Side-chain edits at the interface between a minibinder and RadC

The starting design was a 64-residue minibinder that laid two helices against a largely helical surface of its target, the DNA repair protein RadC from Eubacteriales. All structures and outcomes described here were computed, and none was measured.

Target sequence, possibly a single domain of the protein: MKINDDFKLNVVSVRLVKEAPILSDIKISNPEAAVQVLGKYLCEMDREVLCVVNLKSDNTPINCTMASMGSLNQSIVSPREIFKASILSNAAHMLLIHNHPSGSLKPSKEDIEITDRLIKLTDLMEIPLLDHIIVGGDEAQYFSMREKGIMLHRRTVFEQDYNNLKFNDSAMVAEKEKSR

Starting binder sequence: MMSLSEYAREAQFRYELLAEAIDAFERGGTEADAARVRREGRNMKRAAREYNRALDEYLRENGQ

The two are predicted to dock like this:
Amino acid sequence: MKINDDFKLNVVSVRLVKEAPILSDIKISNPEAAVQVLGKYLCEMDREVLCVVNLKSDNTPINCTMASMGSLNQSIVSPREIFKASILSNAAHMLLIHNHPSGSLKPSKEDIEITDRLIKLTDLMEIPLLDHIIVGGDEAQYFSMREKGIMLHRRTVFEQDYNNLKFNDSAMVAEKEKSR
Amino acid sequence: MMSLSEYAREAQFRYELLAEAIDAFERGGTEADAARVRREGRNMKRAAREYNRALDEYLRENGQ
Repeated sequence: MKINDDFKLNVVSVRLVKEAPILSDIKISNPEAAVQVLGKYLCEMDREVLCVVNLKSDNTPINCTMASMGSLNQSIVSPREIFKASILSNAAHMLLIHNHPSGSLKPSKEDIEITDRLIKLTDLMEIPLLDHIIVGGDEAQYFSMREKGIMLHRRTVFEQDYNNLKFNDSAMVAEKEKSR
Repeated sequence: MMSLSEYAREAQFRYELLAEAIDAFERGGTEADAARVRREGRNMKRAAREYNRALDEYLRENGQ
């Protein structure tokens, strides 16, 4: 064999590969628009799909990645693969969004655990996780962990006591620090 | 760093170190583990920016 590796260019795992885009009727210029477009797409899925939306420092959306597909629980989420994509995208912030095929908007224990796990790591990586959105059903309704006060001080407020919590939209507004 | 493949190898190396640091932090959770994730995260970001810059230049120069 006279051919050596000097004549091969490795196709490396650090390169982003574009997939077919999700088309939008609206301009995708902010995180809310990205969530609306991606949420509509995810609500049609018959499986749980977890997506990461990568954001610029001004929160303009860059792209999204499908971090998990086909799993009914969190066992296959890989933070290293998420960060590889976010770092290669030069992301400054990120969002999580996933669907519940059942239509329920209630976070599972696994949803809370994944969120807490990623809050810790994204803080260390200096690519903060801004929110985790759950979409479901045949309507454009969503559950925002940030809006419901679940994400405070770069962690979830009930990371160790999930089984003792009761979810109620009006009761889930966080007892945040009373900063005036 | 001169060649695109050299930048790609450096970025892959830094990713592997970051992945190991993340795994260690998730197992042990010490402040030393956290400091390692912060450091390797910054190193990987730098390597990725250099690789992306080199890739963009290569594509422009090669009529792509």

On the binder's first helix, Leu18, Ile22 and Phe25 covered a hydrophobic patch formed by target Phe83, Leu121, Leu124 and Met125. Binder Tyr15 lay along target Arg80 and Lys84, while Asp23 and Glu26 formed salt bridges with target Arg80 and Arg117, respectively. On the second helix, Ala34, Val37 and Arg38 gathered around target Leu124, and Met44, Lys45 and Ala48 around target Ile87. Each variant was made from the best design so far, the incumbent, and compared with it.

1. The first variant changed arginine 38 to leucine, arginine 42 to glutamate and methionine 44 to valine, and it ranked far worse than the starting design. Binder Arg38 had rested against target Leu124 and Met44 against target Ile87, while Arg42 had only grazed target Glu126. The edited binder could not be placed reliably. A glutamate near Glu126 may have been repelled, and a short, branched valine may have covered Ile87 poorly, but the loss could not be assigned to any single edit.

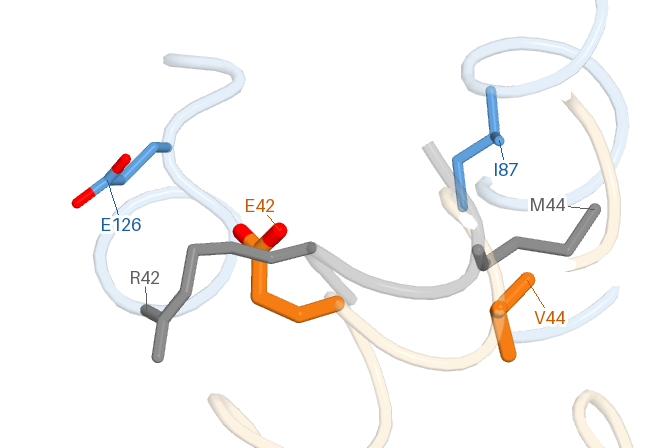
Methionine 44 to valine and arginine 42 to glutamate are shown with target Ile87 and Glu126, with old side chains in gray, new ones in orange and target residues in blue. These views use one predicted model apiece and draw its polar contacts as dashes; the discussion ignores those that don't recur across predictions.

2. Changing phenylalanine 25 to tryptophan gave a much lower predicted affinity. The larger ring kept the phenylalanine's contacts with target Leu121 and Leu124 and also reached Lys120, but binder Val37 lost touch with target Met125. The extra bulk plausibly altered how the two helices sat on the hydrophobic patch, at a cost that the added contact did not repay.

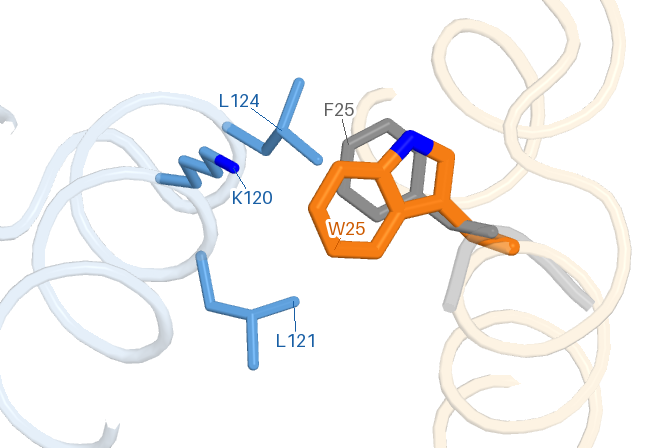
Phenylalanine 25 to tryptophan is shown with target Lys120, Leu121 and Leu124.

3. The edit of tyrosine 15 to glutamine ranked worse. The tyrosine had lain against target Arg80 and Lys84 and formed a hydrogen bond with Glu81, whereas glutamine kept only the Lys84 contact. The salt bridge from binder Asp23 to target Arg80 also disappeared. An aromatic ring offers a broad surface to the long stems of basic side chains, and here it may have helped hold Arg80 in position.

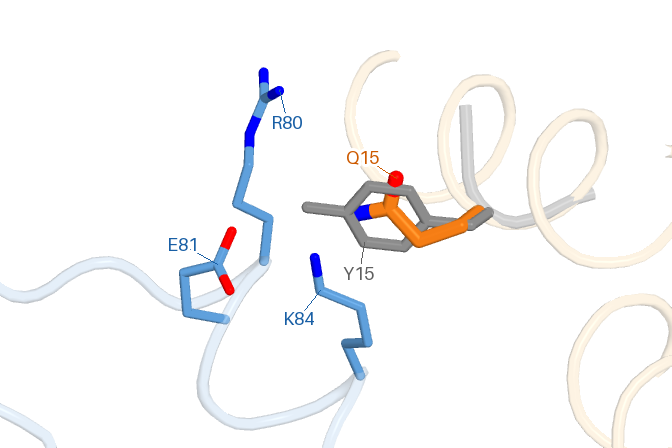
Tyrosine 15 to glutamine is shown with target Arg80, Glu81 and Lys84.

4. Changing lysine 45 to arginine lowered the predicted affinity. Both side chains touched target Ile87 and Ile127 and donated a hydrogen bond to the backbone of Met125. Arginine, however, exchanged the lysine's hydrogen bond to the backbone of target Glu126 for a salt bridge with that residue. Its broad guanidinium group may have fitted this site less well than the compact amine, despite carrying the same charge.

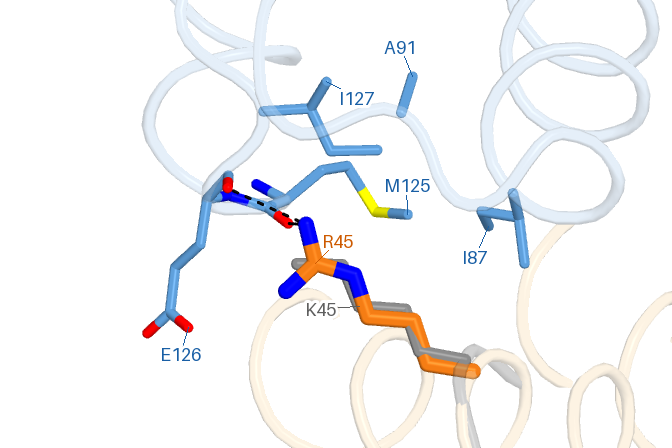
Lysine 45 to arginine is shown with target Ile87, Ala91, Met125, Glu126 and Ile127.

5. With the edit of leucine 18 to alanine, the design ranked far worse. The leucine had been in contact with target Met125, and the alanine variant yielded no dependable model of the complex. Because alanine suits a helix well, the likelier cause was the removal of nonpolar surface from the middle of the interface.

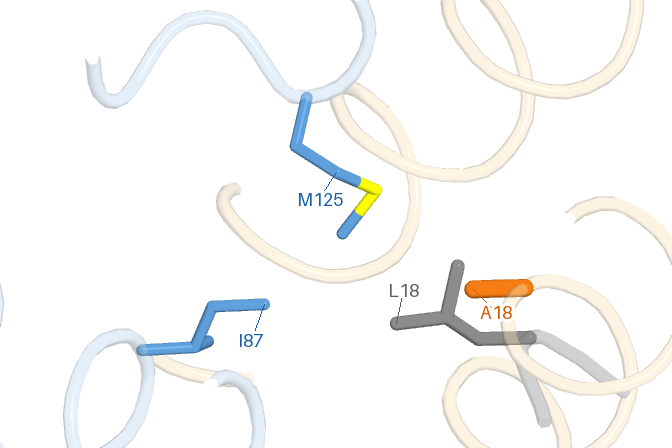
Leucine 18 to alanine is shown with target Ile87 and Met125.

6. A variant changing tyrosine 15 to valine had a much lower predicted affinity. Its placement on the target was uncertain, so the fate of the contacts with target Arg80, Glu81 and Lys84 could not be followed. Valine is shorter than glutamine and less favorable in a helix, which may explain why it cost more. Both replacements pointed to a need for the reach and flat surface of the ring.

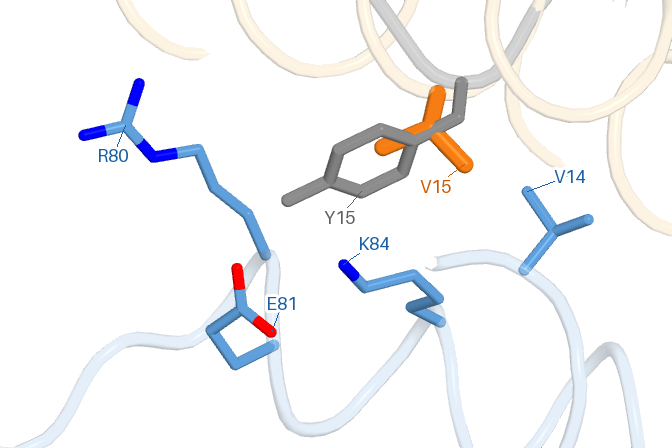
Tyrosine 15 to valine, overlaid on the earlier design's pose, is shown with target Val14, Arg80, Glu81 and Lys84.

7. The edit of lysine 45 to threonine ranked far worse, and no convincing bound arrangement emerged. Lysine had combined nonpolar contact with target Ile87 and Ile127 with hydrogen bonds to the target backbone at Met125 and Glu126. Threonine can also donate a hydrogen bond, but it was probably too short to serve both roles.

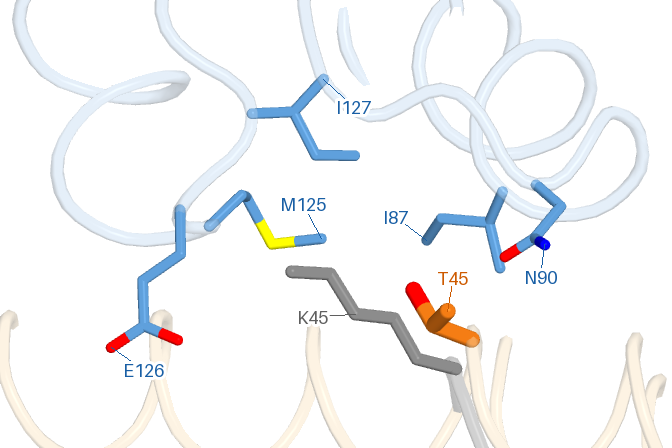
Lysine 45 to threonine, overlaid on the earlier design's pose, is shown with target Ile87, Asn90, Met125, Glu126 and Ile127.

8. Changing valine 37 to isoleucine made the predicted affinity far lower. The isoleucine touched target Leu124 and Met125 just as the valine had, so the contacts did not explain the result. One possibility was that this position had no room for even one more carbon.

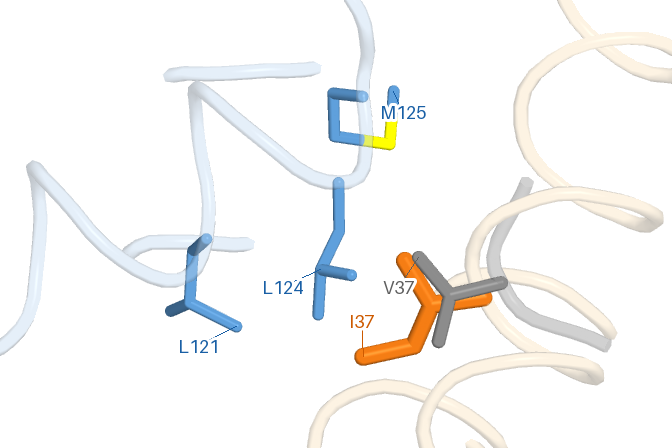
Valine 37 to isoleucine is shown with target Leu121, Leu124 and Met125.

9. The variant changing glutamine 12 to glutamate ranked better and replaced the starting design as the incumbent. The glutamine had only brushed target Val14, and the glutamate made no persistent contact with the target in this model. Direct contacts therefore offered no explanation, although a negative charge might have been favored at longer range by basic target residues such as Arg15, Arg80 and Lys84.

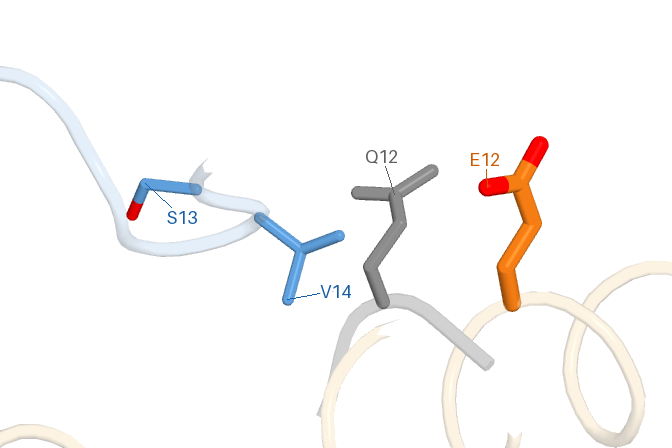
Glutamine 12 to glutamate is shown with target Ser13 and Val14.

10. In the design carrying Glu12, changing methionine 44 to phenylalanine gave a higher predicted affinity, and the edit was carried forward. Methionine had met only target Ile87, whereas the ring spread across Lys84, Ile87 and Leu88. Elsewhere, binder Ile22 shifted from target Phe83 to Met125, binder Ala48 gained contact with target Leu88, and binder Tyr51 lost its hold on target Val14. A larger, more rigid hydrophobic group probably covered this face of the target helix more fully.

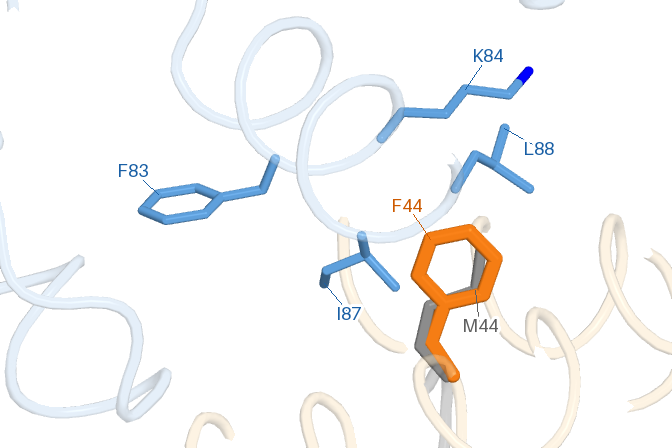
Methionine 44 to phenylalanine is shown with target Phe83, Lys84, Ile87 and Leu88.

11. The edit of alanine 34 to arginine ranked far worse than the new incumbent. Either residue touched target Leu124, but the surrounding contacts changed. Binder Glu12 gained contact with target Val14 and Tyr15 a hydrogen bond to target Arg80, while binder Ile22 and Val37 both left target Met125 and Asp23 lost its salt bridge to target Arg80. A long, charged side chain at the edge of the hydrophobic patch may have displaced the binder.

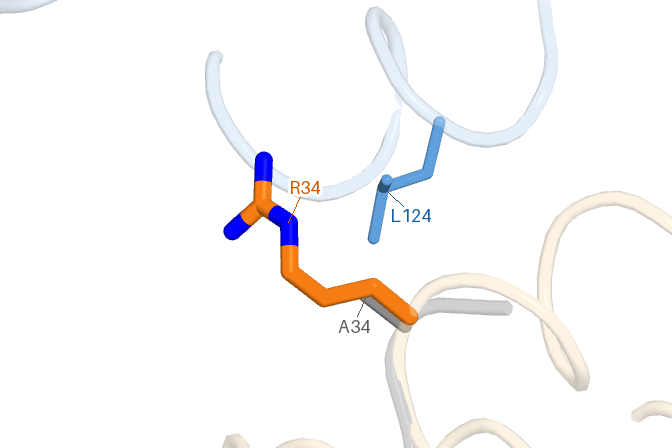
Alanine 34 to arginine is shown with target Leu124.

12. After the change of leucine 18 to tyrosine, predicted affinity was much lower. The tyrosine retained the contact with target Met125, reached Phe83 and Arg80, and formed a hydrogen bond to the Arg80 backbone. Meanwhile, binder Tyr15 lost both its packing against target Arg80 and its hydrogen bond to that backbone, and binder Ile22 parted from target Met125. The new ring appeared to compete with its neighbors. Together with the alanine variant, this suggested that position 18 needed a medium-sized nonpolar side chain.

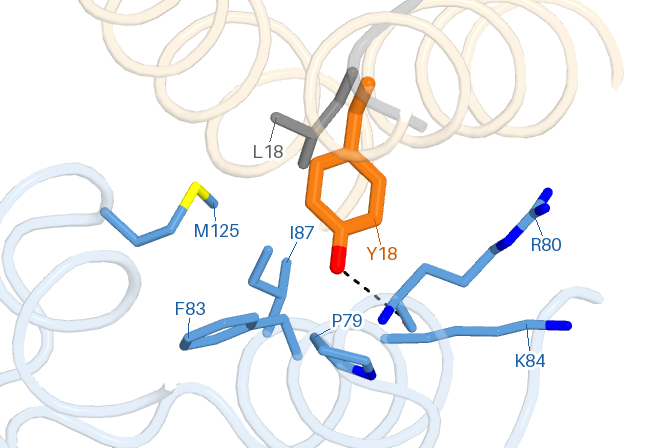
Leucine 18 to tyrosine is shown with target Pro79, Arg80, Phe83, Lys84, Ile87 and Met125.

13. A variant combining alanine 19 to glycine, glutamate 50 to arginine and glutamate 57 to arginine ranked better and became the incumbent. Where the alanine had leaned on target Arg80, the glycine's backbone formed a hydrogen bond with it. Binder positions 50 and 57 had no lasting target contact before or after. Binder Ile22 returned from target Met125 to Phe83, Tyr15 lost its hydrogen bond to the target Arg80 backbone, and Phe44 drew away from target Leu88. Removing a methyl group may have let Arg80 approach the helix, but the charge reversals could also have mattered, and none of the edits was tested alone.

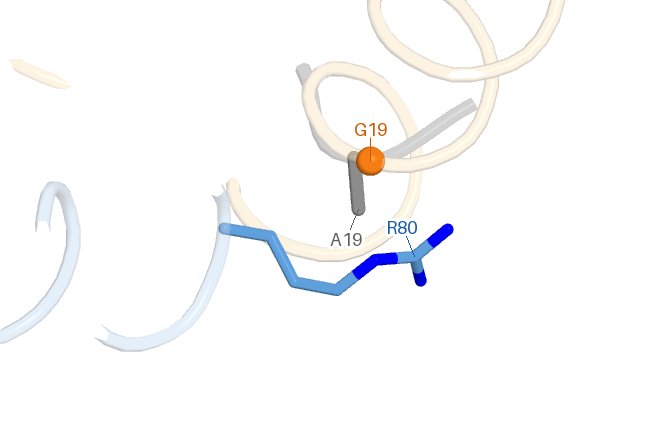
Alanine 19 to glycine is shown with target Arg80.

14. Changing alanine 8 to glycine, lysine 45 to leucine and tyrosine 51 to lysine together gave a far lower predicted affinity. Binder Ala8 had only skimmed target Val14, as had Tyr51 target Arg15 and Leu88, and neither replacement made a stable contact. Leu45 still met target Ile87 but lost Ile127 and the hydrogen bond to the Met125 backbone. Although binder Phe44 regained target Leu88, Gly19 and Asp23 lost their polar links to target Arg80, and Asn52 its hydrogen bond to the target Leu88 backbone. The earlier edits at position 45 made the missing lysine a likely contributor, without excluding the other two changes.

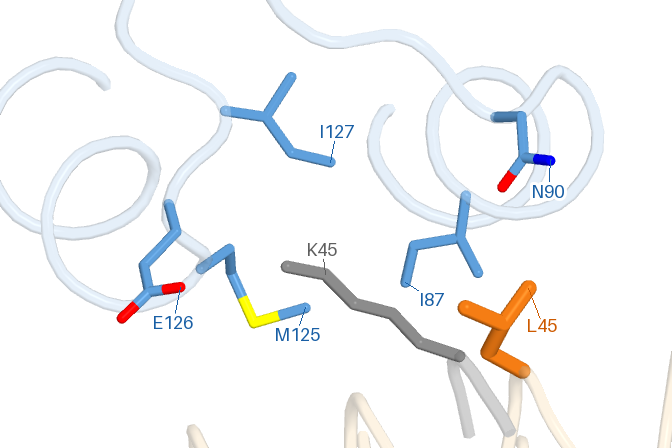
Lysine 45 to leucine is shown with target Ile87, Asn90, Met125, Glu126 and Ile127.

15. The edit of glutamate 12 to phenylalanine ranked far worse. In the incumbent, the glutamate had come to rest against target Val14, which the phenylalanine scarcely reached. The edit thus removed a charge and added a hydrophobic ring that found little to cover. The order of the residues tried here, glutamate first, was consistent with an electrostatic benefit but did not establish one.

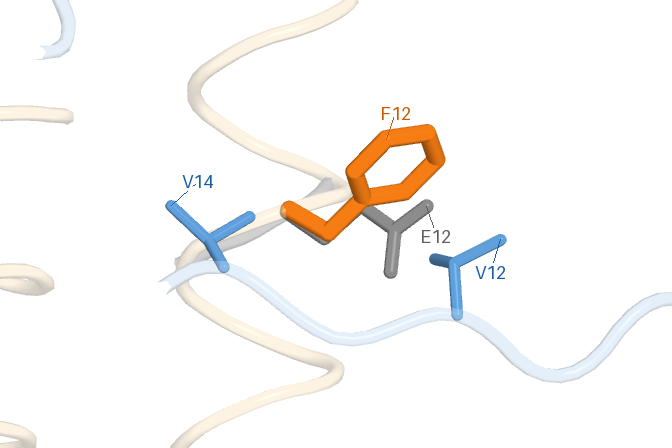
Glutamate 12 to phenylalanine is shown with target Val12 and Val14.

The best design overall was variant 13, which ranked far better than the starting design and had a confidently predicted interface. It carried glutamine 12 to glutamate, alanine 19 to glycine, methionine 44 to phenylalanine, glutamate 50 to arginine and glutamate 57 to arginine.

Final binder sequence: MMSLSEYAREAEFRYELLGEAIDAFERGGTEADAARVRREGRNFKRAARRYNRALDRYLRENGQ

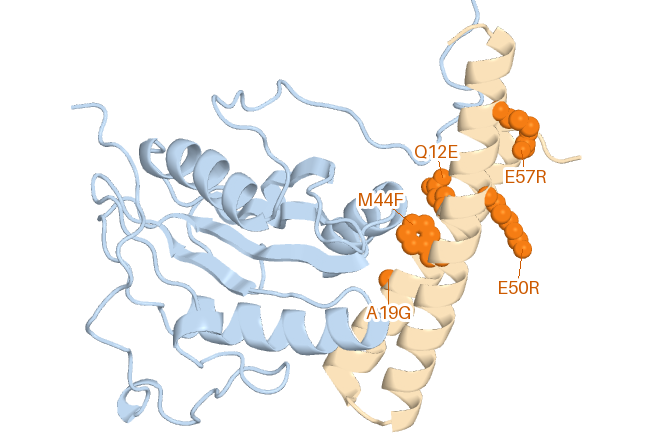
The whole final complex is shown with the target in pale blue, the binder in pale orange and the side chains that differ from the start as orange spheres.

Taken together, the predictions favored closely fitted nonpolar side chains over target Phe83, Leu121, Leu124 and Met125, supplied by binder Leu18, Ile22, Phe25, Ala34 and Val37. Larger residues at positions 18, 25, 34 and 37 all ranked far worse, as did a smaller one at 18. Extra bulk was rewarded at binder position 44, where phenylalanine lay across target Lys84 and Ile87.

Around this core, the predictions favored a tyrosine at binder position 15 against target Arg80 and Lys84, a glutamate at 12 near target Val14, and a lysine at 45 that crossed target Ile87 and Ile127 and bonded to the Met125 backbone. Glycine at 19 and arginines at 50 and 57 were supported only as a group. The best model also retained the salt bridges from binder Asp23 and Glu26 to target Arg80 and Arg117, and the hydrogen bond from binder Asn52 to the target Leu88 backbone, although these positions were never edited. The changes to avoid, on this computed evidence, were replacing binder Tyr15 or Lys45, placing a hydrophobic ring at position 12, and crowding the patch around target Leu124 and Met125, even when the larger side chain made additional contacts.